Mutating a helical minibinder against a bacterial arsenic resistance operon repressor

The target was a bacterial arsenic resistance operon repressor. Its binding site combined a helical surface, where lysines lay among nonpolar side chains, with neighbouring loops.

Target sequence: MKIEIYDPAMCCSSGLCGPSIDPVLVKMNDAVMALKKQGVHVERFNLAQQPKAFMENPEVKSLLTKNGKKILPITIVNGKVFKTGEYPSYEELCQALGIEPLKVKPISLVNR

Starting binder, 63 residues: SVESQLRFLRIAYEEALEEIIRILRENGDSPEARRMIIERIRAFLEVAAEIAKEIEKELREAQ

Helix 1 of the binder ran from target K61, L64 and T65 toward target A9 and M10, while helix 2 lay along target A48 to M55. All structures and effects on binding were computational judgements drawn from predicted interfaces, and none was measured. Each mutant was made from and compared with the template, the best design up to that point. Residues below belong to the binder unless assigned to the target.

The first mutant combined E19N and R22E in helix 1, where E19 touched target A48 and R22 touched target M10. The calculation favored it, and it became the template. N19 kept the contact, whereas E22 had no stable partner. Removing a positive charge near a lysine-rich target may have helped, although the contacts offered no clear explanation.

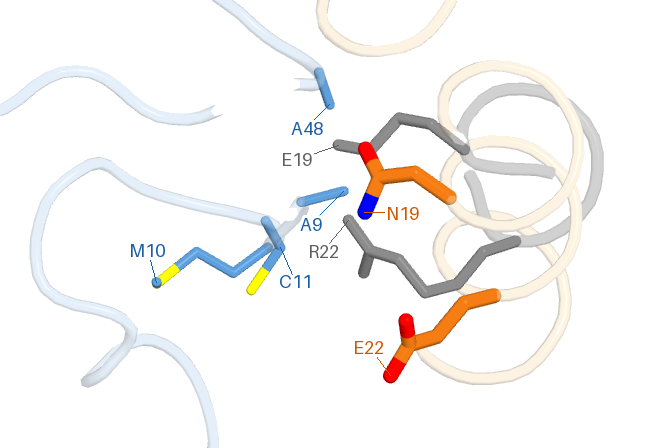
E19N and R22E near target A9, M10, C11 and A48, with old side chains gray, new ones orange and target residues blue. Each close-up shows one of several predicted models, with close polar atoms joined by dashes; the discussion ignores those that don't recur across predictions.

F8L shortened a helix 1 residue nestled among target F54, M55, K61, L64 and T65, and A43I enlarged a helix 2 residue facing target P51. This mutant was strongly disfavored. It could not be placed reliably on the target, possibly because leucine filled the nonpolar hollow poorly or isoleucine crowded the proline.

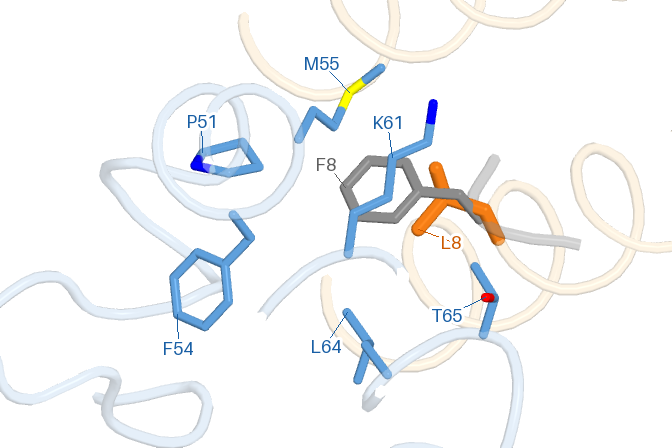
F8L among target F54, M55, K61, L64 and T65.

Next, I11V trimmed the side chain against target L64, and A43F put a ring opposite target P51. The calculation heavily disfavored the pair. Both contacts persisted and F43 also reached target Q49, but E46 lost its salt bridge to target K52. The added bulk may have displaced helix 2.

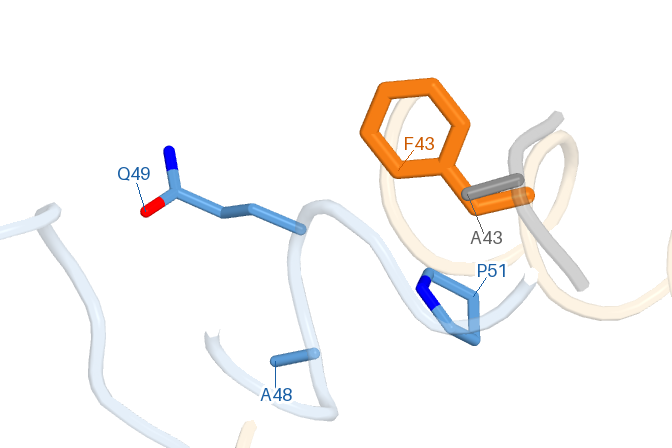
A43F beside target A48, Q49 and P51.

Q5E and R7H altered the start of helix 1, where Q5 hydrogen-bonded to target K61 and R7 leaned on target T65. The calculation was essentially indifferent, and the template was retained. E5 formed a salt bridge with that lysine and H7 bonded to the threonine's backbone, while F8 lost touch with the threonine. The new polar interactions perhaps barely repaid the cost of shedding water.

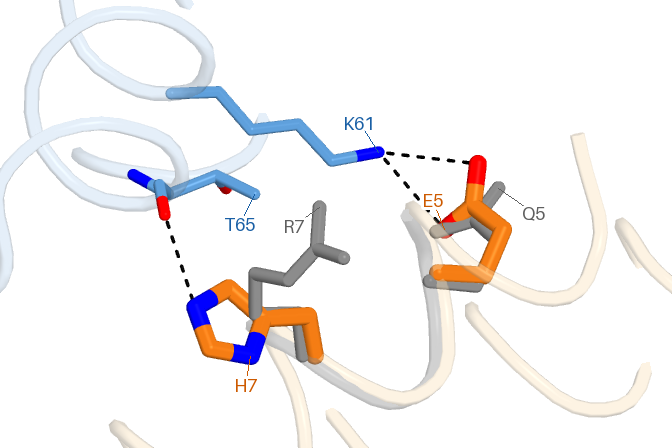
Q5E and R7H with target K61 and T65.

N19W replaced the asparagine beside target A48, and R40H replaced a helix 2 arginine that hydrogen-bonded to the backbone of target M10 and C11 and touched target A48 and Q49. The mutant was strongly disfavored. W19 spread over target A9, M10 and C11, but H40 only grazed target A48. Histidine was probably too short to reach the loop backbone, though tryptophan may have carried its own cost.

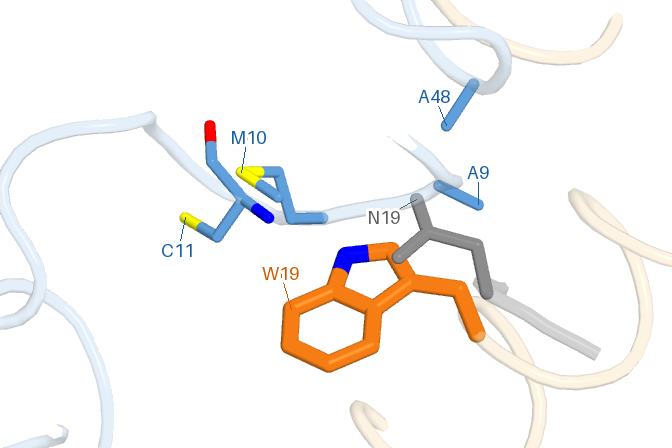
N19W near target A9, M10, C11 and A48.

The same two residues, with the same partners, were then changed by N19I and R40E. This pair was also disfavored by a wide margin. I19 touched target A9, M10 and A48, while E40 retained only the last. Glutamate cannot donate hydrogen bonds to backbone carbonyls as arginine does, and extra nonpolar contact apparently did not compensate.

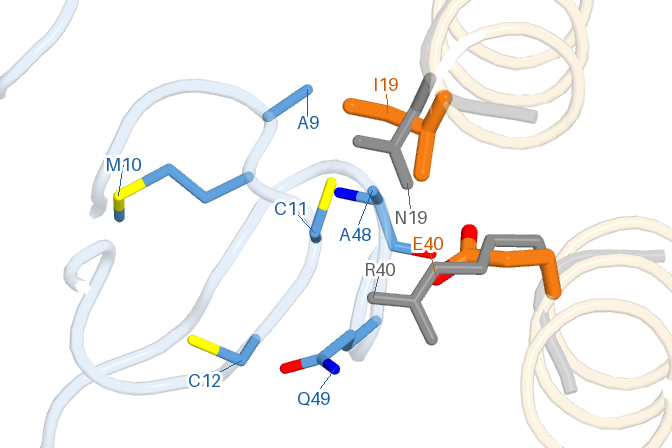
N19I and R40E near target A9 to C12, A48 and Q49.

F8G removed the ring lying between target F54, M55 and L64, and I11L reshaped another neighbour of target L64. The calculation sharply disfavored the mutant. No dependable binding mode emerged, plausibly because glycine both emptied the hollow and loosened the helix.

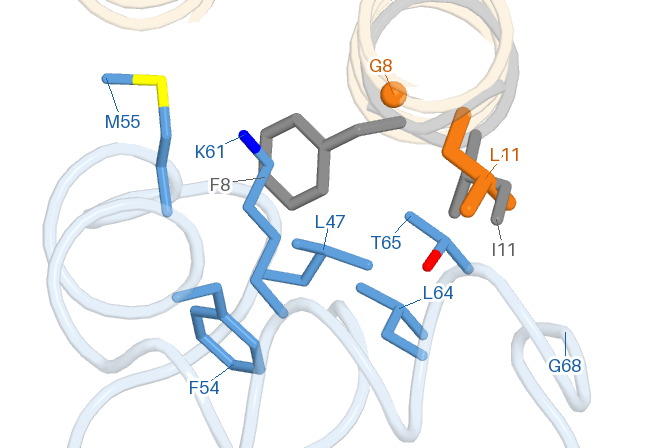
F8G and I11L, laid onto the template's pose, near target F54, M55 and L64.

In helix 2, M36E changed a residue touching target C11, and R40T changed the arginine bonded to the same loop. The result was disfavored. E36 merely brushed target C11, and T40 target A48, suggesting that neither shorter side chain could hold the loops.

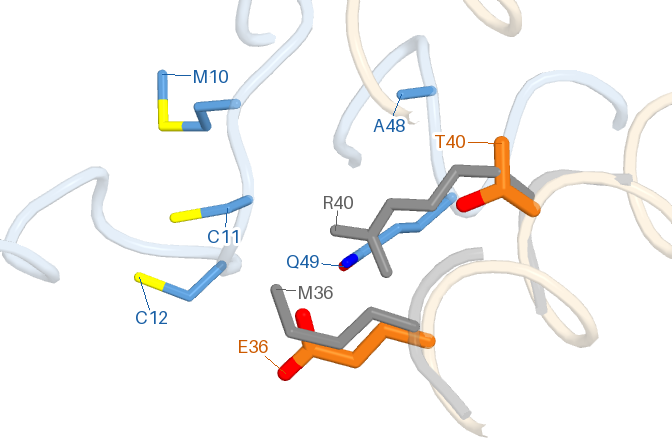
M36E and R40T near target M10, C11, A48 and Q49.

E15A removed a helix 1 glutamate that touched target L47 and formed a salt bridge with target K69, while A49R changed a helix 2 position with no regular partner. The calculation favored this mutant, and both mutations were carried forward. A15 still met target L47, R49 stayed unengaged, and N19 gained a hydrogen bond to the backbone of target M10. A small nonpolar residue may have let the helix settle closer, outweighing the lost salt bridge.

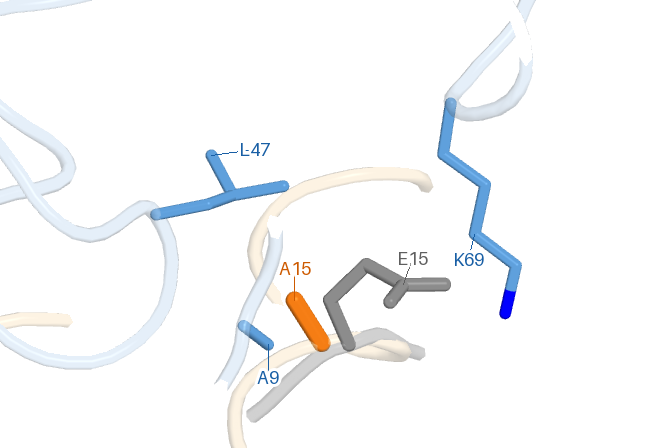
E15A with target A9, L47 and K69.

E26L replaced a helix 1 glutamate resting against target P19, and A52G changed a helix 2 residue without a lasting contact. The pair was favored and became the template. L26 and N19 now both met target L16, A15 reached target A48, and the hydrogen bonds of N19 and R40 shifted to the backbone of target A9 and S14, respectively. Nonpolar contact between the two leucines was a likely benefit, though its effect was not isolated.

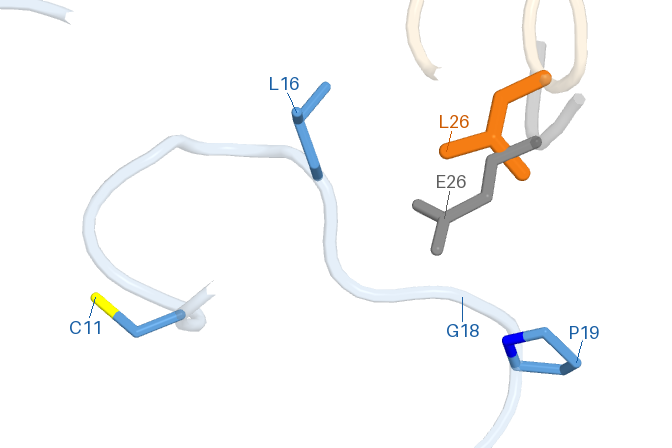
E26L near target C11, L16, G18 and P19.

F8T and R40H together replaced the ring beside target F54 and M55 and the arginine bonded to target S14. The calculation strongly disfavored them. The binder's position became uncertain, as might be expected if both helices had lost an anchor.

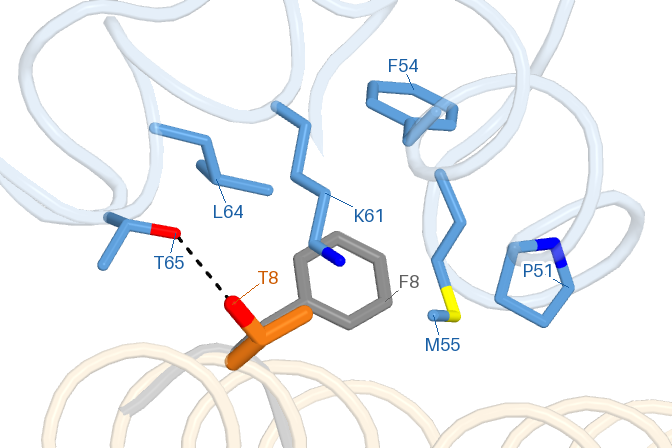
F8T among target F54, M55, K61, L64 and T65.

A16R and E22R introduced arginines into helix 1, where A16 skimmed target A48 and E22 now lay against target M10 and L16. This mutant was heavily disfavored. R22 kept target M10 and bonded to the backbone of target L16, but R16 found no partner, and A15 and N19 lost target A48 and L16, respectively. Added bulk or positive charge may have disturbed the fit along the loops.

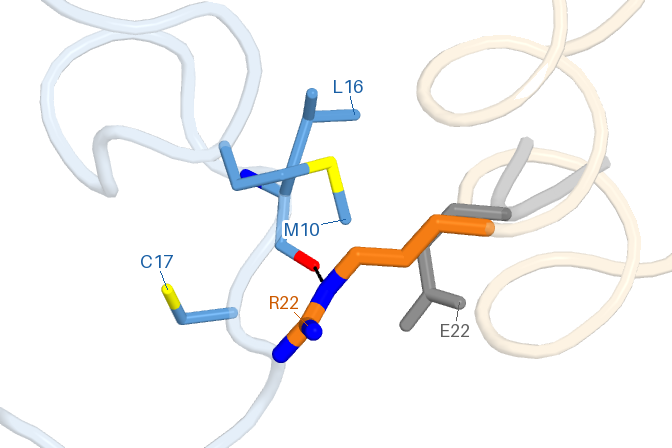
E22R beside target M10, L16 and C17.

R7H, at the contact with target T65, was next paired with R40M, at the contact with target S14 and Q49. The calculation disfavored the combination. H7 again bonded to the threonine's backbone, and M40 touched target A48 and Q49 without a hydrogen bond. Since R7H had been tolerated in another pairing, losing the polar tip of R40 was the likelier cause.

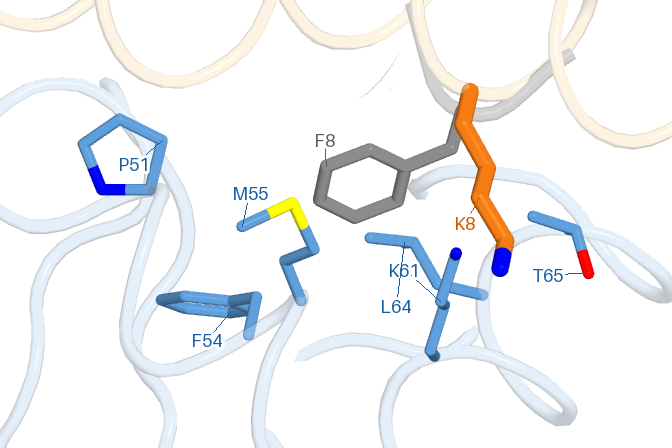
R40M with target S14, A48 and Q49.

F8K put a charge into the hollow lined by target F54, M55 and L64, and E50Y replaced a helix 2 glutamate touching target M55. The mutant was sharply disfavored. It yielded no trustworthy arrangement, probably reflecting the cost of burying lysine in place of a nonpolar ring.

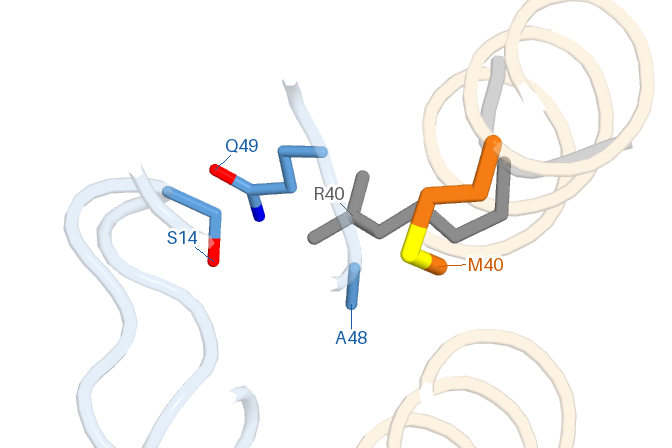
F8K, laid onto the template's pose, among target F54, M55 and L64.

A15E restored glutamate where alanine touched target L47 and A48, and N27E changed a helix 1 residue with no consistent partner. The calculation disfavored the pair. The salt bridge to target K69 returned and E27 remained free, but N19 lost target L16 and E22 lost target M10. This supported the inference that a close fit at position 15 mattered more than charge pairing.

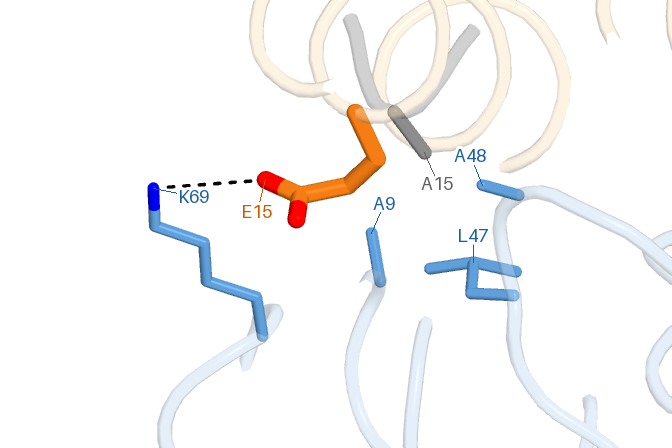
A15E near target A9, L47, A48 and K69.

E18P replaced a helix 1 glutamate salt-bridged to target K69, and E50K reversed the charge beside target M55. The mutant was disfavored. P18 made no lasting contact, K50 approached target K52, and R40 lost its bond to target S14. Helix distortion, the missing salt bridge and repulsion between lysines could each have contributed.

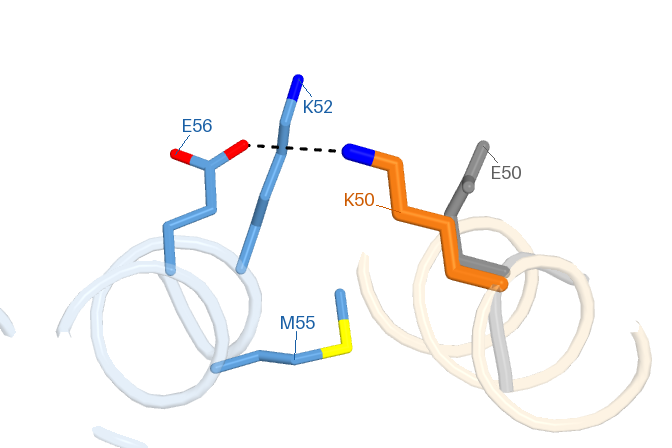
E50K near target K52, M55 and E56.

R7P changed the neighbour of target T65, and N19E replaced the asparagine that bonded to target A9 and touched target L16 and A48. The calculation showed no real preference, so the template stood. P7 kept its contact, and E19 met target A9, M10 and A48, bonding to the methionine's backbone. Either polar residue apparently suited position 19, and proline may have been tolerated because it lay early in the helix.

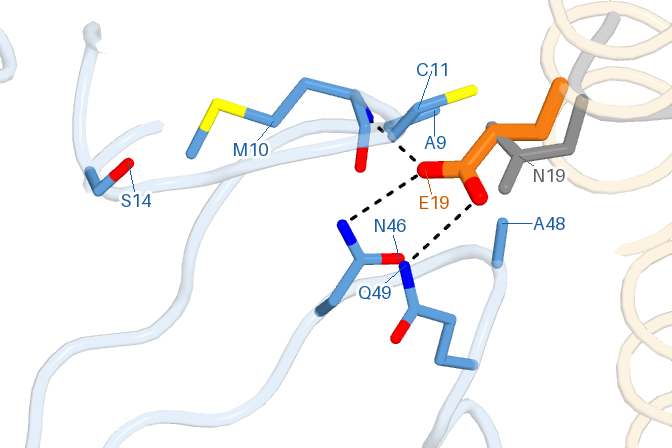
N19E near target A9, M10, C11 and A48.

R7F and F8H moved the phenylalanine one position along, changing the residues against target T65 and within the hollow by target F54 and M55. The calculation strongly disfavored this mutant. No reliable complex was predicted, suggesting that polar histidine could not replace the phenyl ring, even with another next door.

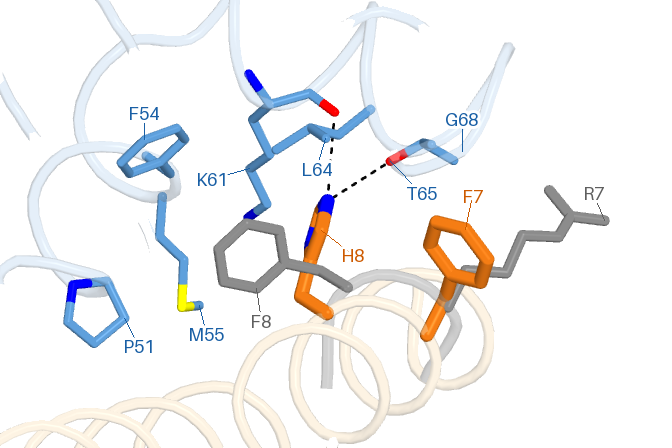
R7F and F8H near target F54, M55, K61, L64 and T65.

The best design overall carried E15A, E19N, R22E, E26L, A49R and A52G. It was strongly favored over the starting binder, and its interface was predicted with confidence.

Final sequence: SVESQLRFLRIAYEAALENIIEILRLNGDSPEARRMIIERIRAFLEVAREIGKEIEKELREAQ

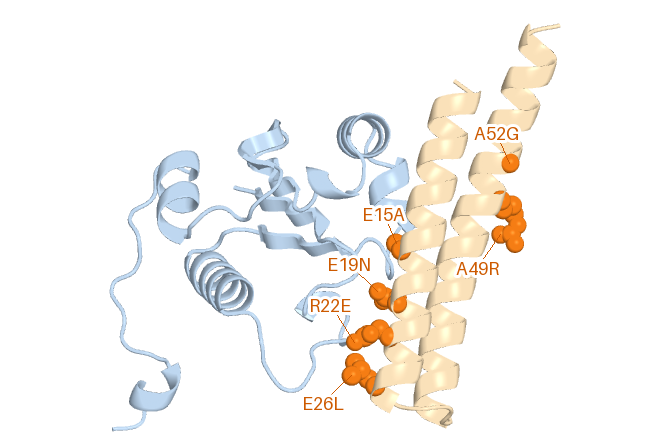
The final complex, with the target pale blue, the binder pale orange and side chains differing from the start as orange spheres.

Because mutations came in pairs, the preferences of single positions remained inferences. The predictions most consistently favored phenylalanine at position 8, in the hollow around target F54, M55 and L64, and arginine at 40, hydrogen-bonding to the target backbone. They also favored alanine at 15, asparagine or glutamate at 19, glutamate over arginine at 22, and leucine at 26 against target L16, with E18 and E46 retained opposite target K69 and K52. Positions 5 and 7 were more permissive. The changes to avoid, by these predictions, were replacing F8 or R40, adding bulk at 15, 16 or 43, and possibly placing proline at 18 or a positive charge at 50.